The target is a putative acyl-CoA-binding protein from Paenibacillus.

Target sequence: MSYQHPSQEAIKELLRSSTNIAVVGLSDDPTRVSYMVAEAMQRKGYRIIPVNPKSESILGEQCYASLRDVPDHIDIVNVFRRSEYCADVAREAAAVNAGAIWLQQGIVSEEAAAIAEEHGMTVVMDLCIKVLDSILLPHGKGESAST

Starting minibinder: DAEDFEEFYREFLRALRKAFHGNPDFTEYFKRFYNILKNLKKKAKTPREKREVKFLFYEYRSLMKIYERLRRRR

The two are predicted to dock like this:
């Protein structure tokens, strides 16, 4: 079964209704794209939950070694890992009942999409979450003043 | 200039959001965006400025992907 990109309305609703974003592959290096994207989402009001076994804290948030260690509900698993690792991430996201998995720009995995969809998750691939949030929610998370 | 760019970027995003419901040609918007980014890259001197320009090019590529998907649905 081939992956189908969600409608813009579905993506907007996902972003509007989400708070907790677990970021798999988040770097502690401020010059890395993963850090810059997560930092931008944090400024927009999302709670960033870093998943990185090699750091204790990123962006002022406690790091967890894996998705399974996160005590809070995860709305979106945002993935900055090479495509060959994404299926394992999707299995972990399913195991913790995450609402969605979002593979960042340049990352495509049909296998990860199949796993996530089988477990009822919304799937986005090969798009930047920060850019889509800026387009779809121009006045920030949870507001409805403008479309 | 960085201030003019922020205003242009907001205008670009507003126009692109409307494109989800229309059939716009964004060729001139993307040309202007790229020219602004080239100028910012030439002017960037500090590590912070260079980091910001790198991120803007990343965002530019993301906007191109989003626009290309909109065109294909037509």
């Amino acid at each position: 079964m081939s992956y189908q990109h969600p409608s813009q309305e579905a993506i907007k609703e996902l972003l509007r209704s989400s708070t907790n974003i677990a970021v798999v592959g988040l770097s502690d290096d401020p010059t890395r794209v993963s850090y810059m994207v997560a930092e931008a989402m944090q400024r927009k009001g999302y709670r960033i939950i870093p998943v990185n076994p090699k750091s204790e804290s990123i962006l002022g948030e406690q790091c967890y070694a894996s998705l399974r260690d996160v005590p809070d509900h995860i709305d979106i698993v945002n993935v900055f890992r090479r495509s060959e690792y994404c299926a394992d991430v999707a299995r972990e996201a399913a195991a913790v009942n995450a609402g969605a998995i979002w593979l960042q720009q340049g990352i495509v995995s049909e296998e990860a999409a199949a796993i996530a969809e089988e477990h009822g998750m919304t799937v986005v691939m090969d798009l930047c979450i920060k850019v889509l949030d800026s387009i779809l929610l121009p006045h920030g998370k949870g507001e409805s003043a403008s479309t | 200039d960085a201030e003019d760019f922020e205003e242009f970027y907001r205008e670009f995003l507003r126009a692109l959001r409307k494109a989800f419901h229309g059939n716009p040609d964004f060729t001139e918007y993307f040309k202007r965006f790229y020219n602004i980014l080239k100028n910012l890259k030439k002017k960037a001197k500090t590590p912070r400025e260079k980091r910001e320009v790198k991120f803007l090019f990343y965002e530019y590529r993301s906007l191109m992907k989003i626009y290309e998907r909109l065109r294909r649905r037509r």

Nothing here was measured: every structure and every effect on binding is a prediction.

## Positions 47, 62 and 66

We began with Pro47→Phe, Ser62→Gly and Ile66→Val, all in the binder's third helix. In the prediction, this looked like an improvement, and it became the working design.

Phe47 reached the target's Thr31, where proline had made no lasting contact. Gly62 gave up serine's side-chain contacts but kept a backbone hydrogen bond to the target's Gln105, and Val66 lay against the target's Ile135 instead of Leu132. Any of these could have supplied the gain.

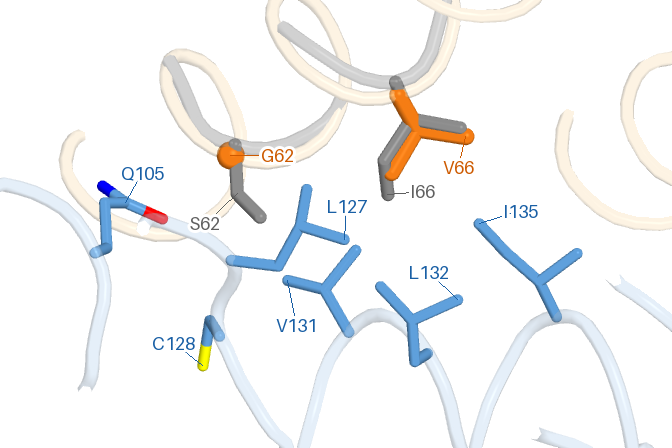
Ile66→Val and Ser62→Gly near the target's Gln105, Leu132 and Ile135, with old side chains gray, new ones orange and target residues blue. The close-ups each come from a single predicted structure, whose polar contacts are dashed; the discussion ignores those that don't recur across predictions.

## Positions 55 and 65

Next came Phe55→Glu and Lys65→Tyr, also in helix 3. Against the working design, the predicted result was far worse.

Phe55 had covered the target's Met36, Val37, Ala40 and Lys130, while Lys65 had formed a salt bridge with its Asp126. The variant could not be placed reliably, so its contacts were unknown. Putting a charge on a greasy patch and removing an ion pair were both plausible costs.

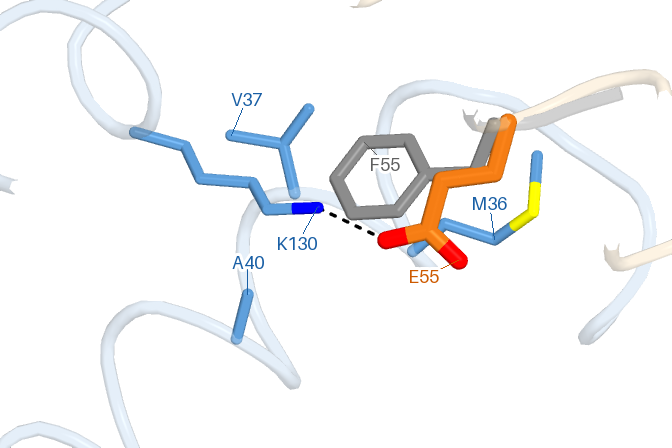
Phe55→Glu beside the target's Met36, Val37, Ala40 and Lys130.

## Positions 63 and 69

With Leu63→Phe and Arg69→Ile in helix 3, the predicted grip was tighter, and we carried both forward.

Phe63 offered a larger hydrophobic face to the same target residues, Val131 and Ile135. Ile69 dropped arginine's hydrogen bonds to the target's His5 and Met125 backbone, yet still rested against His5 and Leu127, suggesting that nonpolar contact sufficed there. Elsewhere, the binder's Tyr9 gained a hydrogen bond to the target's Lys130.

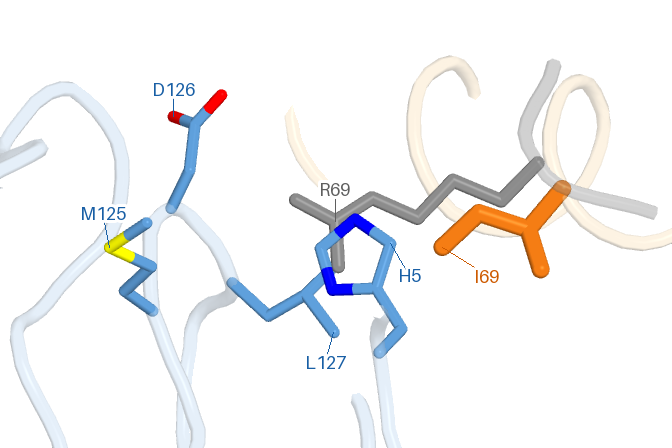
Arg69→Ile beside the target's His5, Met125 and Leu127.

## Positions 47 and 58

Phe47→Lys with Tyr58→Asp, both in helix 3, looked like a large step backward in the model.

Tyr58 had nestled among the target's Val33, Gln105 and Cys128 and hydrogen-bonded to Gln104. Aspartate kept only the backbone bond to Gln105, probably being too short and polar to fill the site. Lys47 lost hold of the target's Thr31, and the binder's Arg51 lost its salt bridge to the target's Glu39.

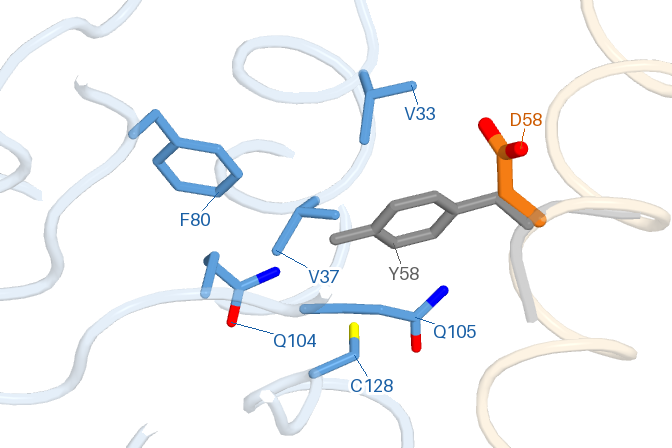
Tyr58→Asp among the target's Val33, Gln104, Gln105 and Cys128.

## Positions 9 and 65

We then had Tyr9→Trp in helix 1 and Lys65→Asn in helix 3. Relative to the working design, this was predicted to be worse.

Tryptophan, lacking tyrosine's hydroxyl, only grazed the target's Lys130. Neutral Asn65 replaced the salt bridge to the target's Asp126 with a hydrogen bond to its backbone. Either change could have mattered.

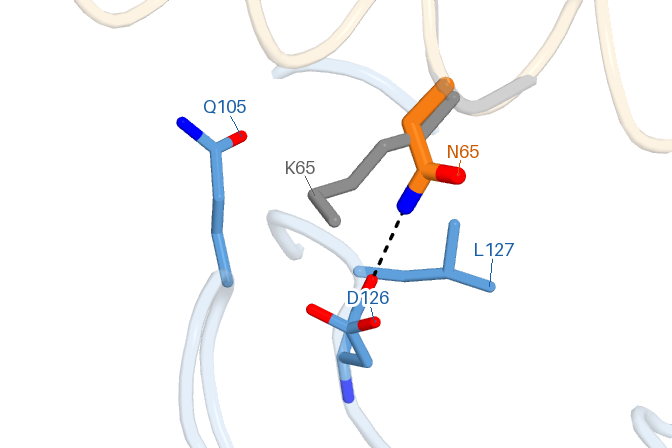
Lys65→Asn near the target's Gln105 and Asp126.

## Positions 16 and 63

Leu16→Ala in helix 1 and Phe63→Met in helix 3 loosened the predicted grip.

Both still touched the target's Ile135, and Met63 still met its Val131, although the binder's Val66 slipped off the target's Leu132. Presumably a tiny alanine and a flexible methionine covered this hydrophobic surface less fully.

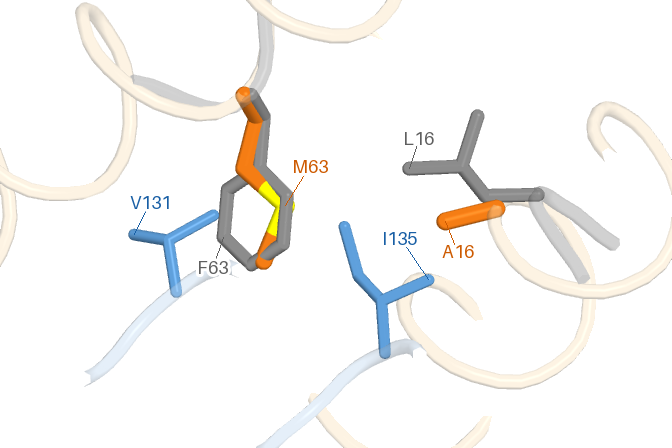
Phe63→Met and Leu16→Ala against the target's Val131 and Ile135.

## Positions 54, 59 and 65

Lys54→Val, Glu59→Tyr and Lys65→His, all in helix 3, looked like a major setback in the prediction.

Val54 stayed on the target's Met36 but lost lysine's hydrogen bond to the Thr31 backbone. Tyr59 hydrogen-bonded to the target's Lys130 and Ser134, and His65 to its Asp126, but the salt bridges to Lys130 and Asp126 were gone. The new hydrogen bonds apparently could not compensate.

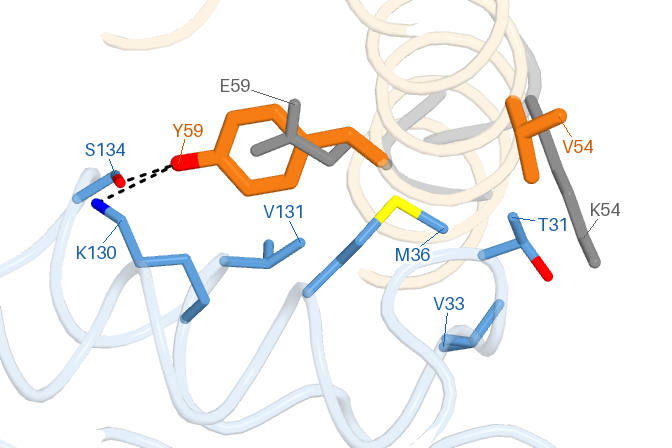
Glu59→Tyr and Lys54→Val near the target's Thr31, Met36, Lys130 and Ser134.

## Positions 20 and 55

Phe20→Arg in helix 1 and Phe55→Tyr in helix 3 were computed to be about equivalent to the working design, which stayed unchanged.

Arg20 left the target's Ile135 and Leu136 and hydrogen-bonded to Gln8, which phenylalanine had also touched. Tyr55 kept the target's Met36 and Val37 but lost Ala40 and Lys130. Those outer contacts seemed dispensable, unless the new bond offset them.

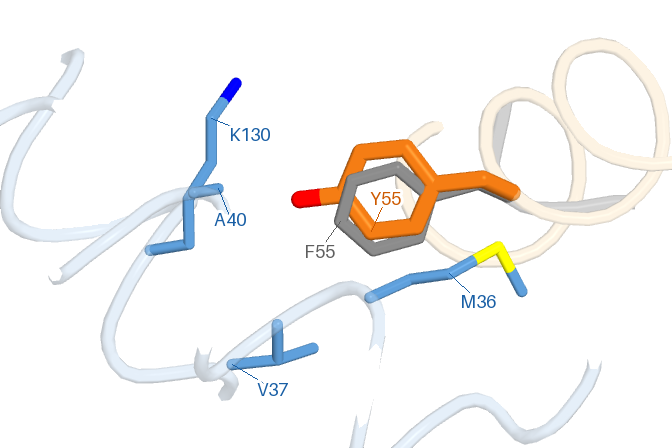
Phe55→Tyr beside the target's Met36, Val37, Ala40 and Lys130.

## Positions 59 and 61

With Glu59→Phe and Arg61→Leu in helix 3, the predicted grip was much looser.

Position 61 only brushed the target's Gln105, before and after. Phe59 still lay against the target's Lys130 and Val131, but could not pair with the lysine's charge. Since Tyr59 had also appeared in a poor variant, a bulky ring here looked suspect.

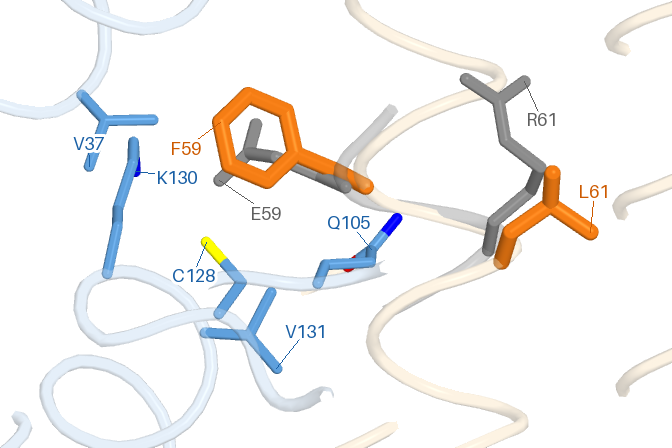
Glu59→Phe and Arg61→Leu near the target's Gln105, Lys130 and Val131.

## Positions 59 and 69

Glu59→Gln and Ile69→Leu, in helix 3, looked like a wash in the model and were not kept.

Glutamine, nearly glutamate's shape, turned the salt bridge with the target's Lys130 into a hydrogen bond. Leu69 met the target's His5 and Leu127 just as isoleucine had. So reach and polarity at position 59 may have mattered more than charge.

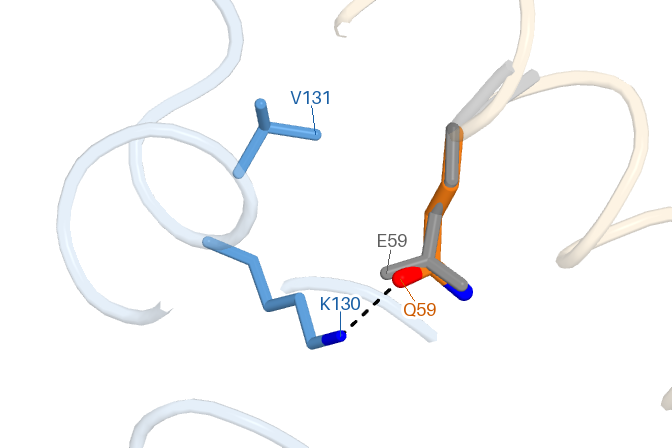
Glu59→Gln beside the target's Lys130 and Val131.

## Positions 20 and 73

Phe20→Ile in helix 1 came with Arg73→Leu in the binder's tail. The predicted result matched the working design, so neither was retained.

Ile20 kept the target's Gln8 but lost Ile135 and Leu136. Leu73 settled against the target's His5, whereas arginine had only skimmed Ser7 and Gln8. Again, the ring at position 20 seemed replaceable.

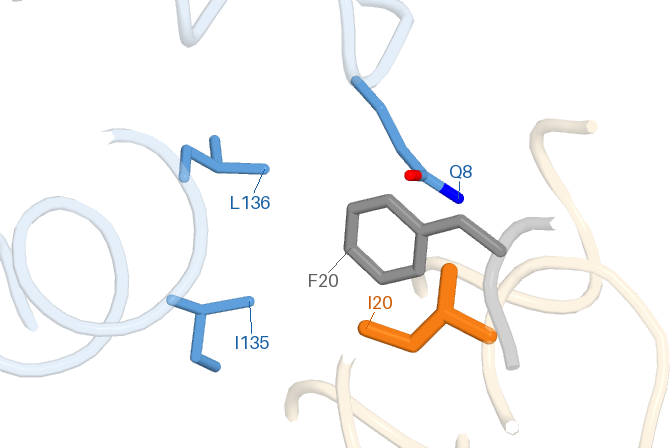
Phe20→Ile near the target's Gln8, Ile135 and Leu136.

## Positions 55 and 62

Phe55→Tyr with Gly62→Glu, both in helix 3, gave a far looser predicted grip.

Tyr55 made the same contacts as when it had been tolerated, which pointed toward Glu62. That side chain pressed against the target's Gln105, Cys128 and Val131, and the backbone hydrogen bonds to Gln105 from binder positions 58 and 62 disappeared. Probably there was too little room for it.

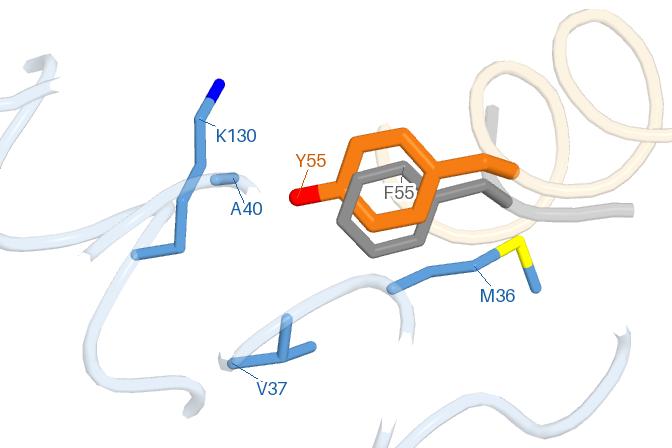
Phe55→Tyr near the target's Met36 and Val37.

## Positions 20, 59 and 65

Phe20→Tyr in helix 1, with Glu59→Asp and Lys65→Arg in helix 3, looked like a step backward in the prediction.

Tyr20 kept phenylalanine's partners, and the salt bridges to the target's Lys130 and Asp126 survived. However, the shorter Asp59 lost the target's Val131, and Arg65 shifted from its Gln105 toward Leu127. Preserving charge was apparently not enough, though no single cause stood out.

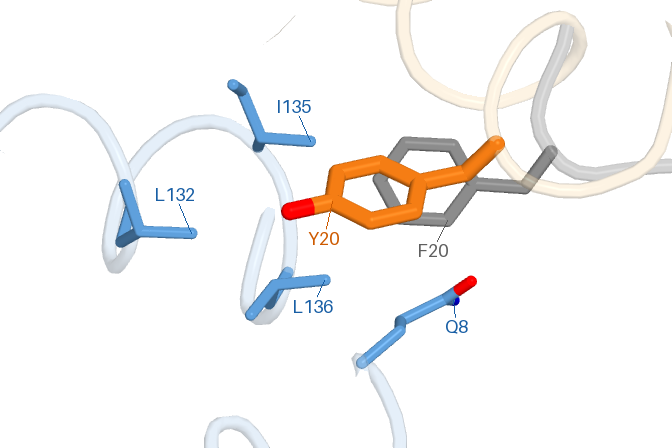
Phe20→Tyr beside the target's Gln8, Ile135 and Leu136.

## Positions 54, 58 and 66

Next were Lys54→Ala, Tyr58→Phe and Val66→Leu in helix 3. Compared with the working design, the prediction was far worse.

Ala54 let go of the target's Thr31 and Met36. Phe58 kept the ring contacts but had no hydroxyl for the target's Gln104, and Leu66 held its Leu132 while losing Ile135. These losses may have added up.

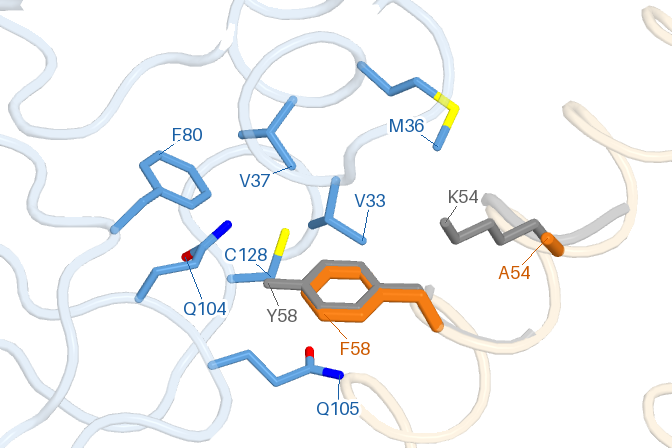
Tyr58→Phe and Lys54→Ala near the target's Val33, Met36 and Gln104.

## Positions 54 and 55

Lys54→Thr and Phe55→Leu in helix 3 left the predicted grip no tighter or looser, and were set aside.

Both touched only the target's Met36, and the binder's Tyr9 lost its bond to the target's Lys130. The contacts did not explain why so much could go at so little cost.

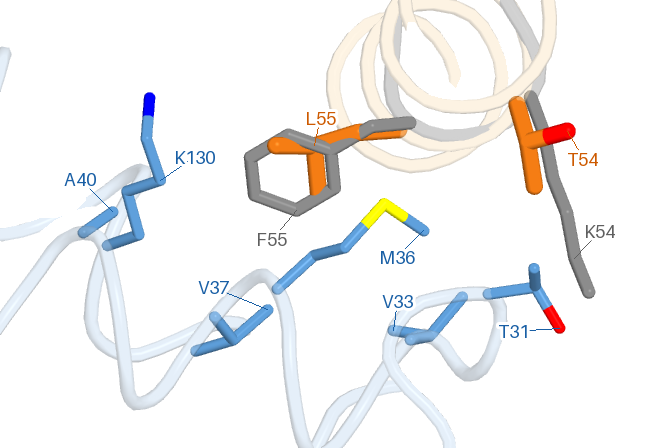
Phe55→Leu and Lys54→Thr near the target's Thr31, Met36 and Val37.

## Positions 15 and 20

Ala15→Lys and Phe20→Leu, both in helix 1, looked like an improvement in the model and entered the working design.

Position 15 had no persistent target contact either way. Leu20 gave up the target's Ile135 and Leu136 but gained a backbone hydrogen bond with Gln8. The binder's Leu70 also engaged the target's Gln8 and Ile11. Perhaps this end seated more closely, though a contribution from Lys15 could not be excluded.

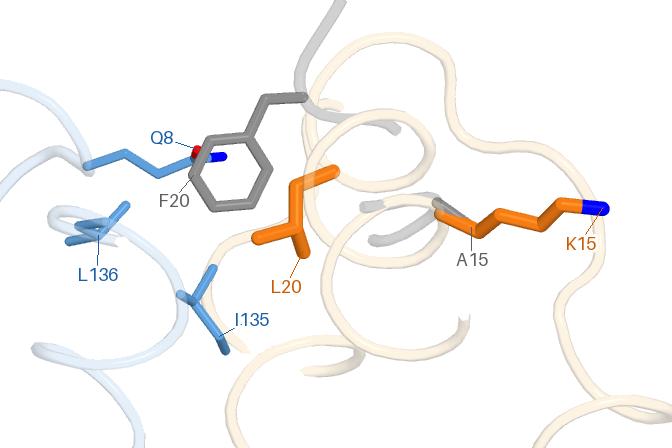
Phe20→Leu and Ala15→Lys, with the target's Gln8, Ile135 and Leu136.

## Positions 9 and 55

Tyr9→Asn in helix 1 and Phe55→Leu in helix 3 were predicted to be worse than the updated working design.

The short Asn9 no longer reached the target's Lys130, and Leu55 again met only its Met36. Leu55 had been tolerated earlier, casting suspicion on Asn9. But that earlier variant had also lacked the Lys130 bond, so its loss was an incomplete explanation.

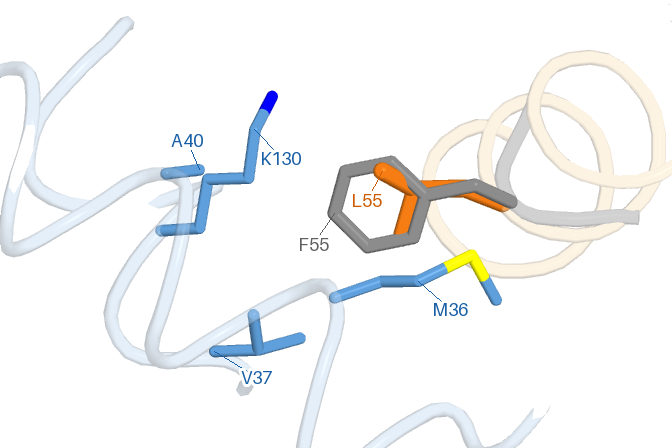
Phe55→Leu beside the target's Met36, Val37, Ala40 and Lys130.

## Positions 32, 38 and 70

With Arg32→Glu and Lys38→Leu in helix 2 and Leu70→Gln in helix 3, the predicted grip was essentially unchanged, and we kept the working design.

The helix 2 positions stayed clear of the target. Gln70 hydrogen-bonded to the target's Gln8 but lost Ile11 and Leu127. New hydrogen bonds from the binder's Arg17 and Arg73 to the target backbone may have balanced that.

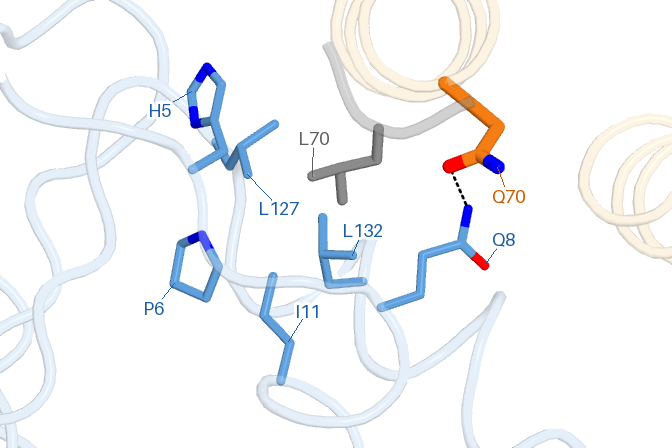
Leu70→Gln near the target's Gln8, Ile11 and Leu127.

## Positions 41 and 57

Lys41→Arg in helix 2 and Phe57→Met in helix 3 looked like a wash in the prediction and were not adopted.

Neither position had a lasting contact with the target, before or after, which fit the lack of effect.

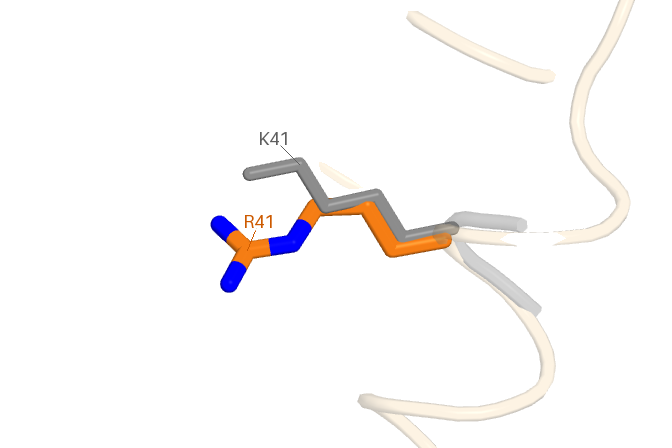
Lys41→Arg, with no target residue close enough to be drawn.

## What the target asks of a binder

The best design carried Ala15→Lys, Phe20→Leu, Pro47→Phe, Ser62→Gly, Leu63→Phe, Ile66→Val and Arg69→Ile. It was predicted to be far better than the start, with a confidently modelled interface.

Final sequence: DAEDFEEFYREFLRKLRKALHGNPDFTEYFKRFYNILKNLKKKAKTFREKREVKFLFYEYRGFMKVYEILRRRR

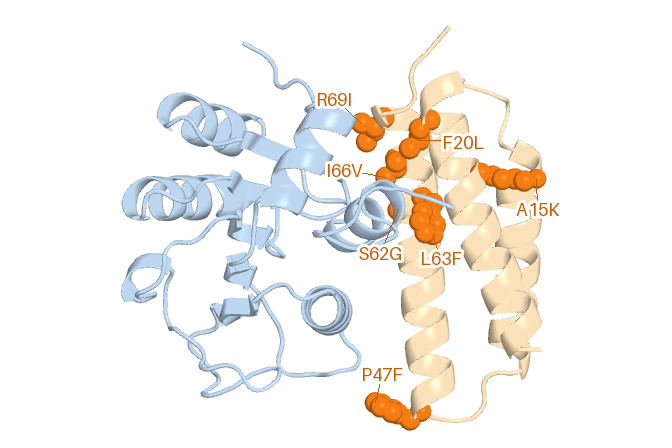
The whole final complex, with the target pale blue, the binder pale orange and side chains that differ from the start as orange spheres.

Because substitutions always came in groups, the lessons for single positions are inferences. The predictions favor an interface carried by binder helix 3, with Tyr58 against the target's Val33, Gln104 and Gln105, and glycine at 62 allowing close backbone approach. They favor hydrophobic side chains on either side: Phe55 over the target's Met36, with tyrosine or leucine sometimes tolerated, and Phe63 and Val66, backed by Leu16 from helix 1, around its Ile135. Toward the edges, they favor Phe47, Leu20, and isoleucine or leucine at 69.

Among polar partners, they favor glutamate or glutamine at 59 and tyrosine at 9 for the target's Lys130, and lysine at 65 for its Asp126. They argue against acidic residues at 55, 58 or 62, aromatic rings at 59, and trimming Leu16 or Lys54 to alanine. Every replacement of Tyr58 or Lys65, even a conservative one, came in a variant predicted to bind less well, so both are best left in place.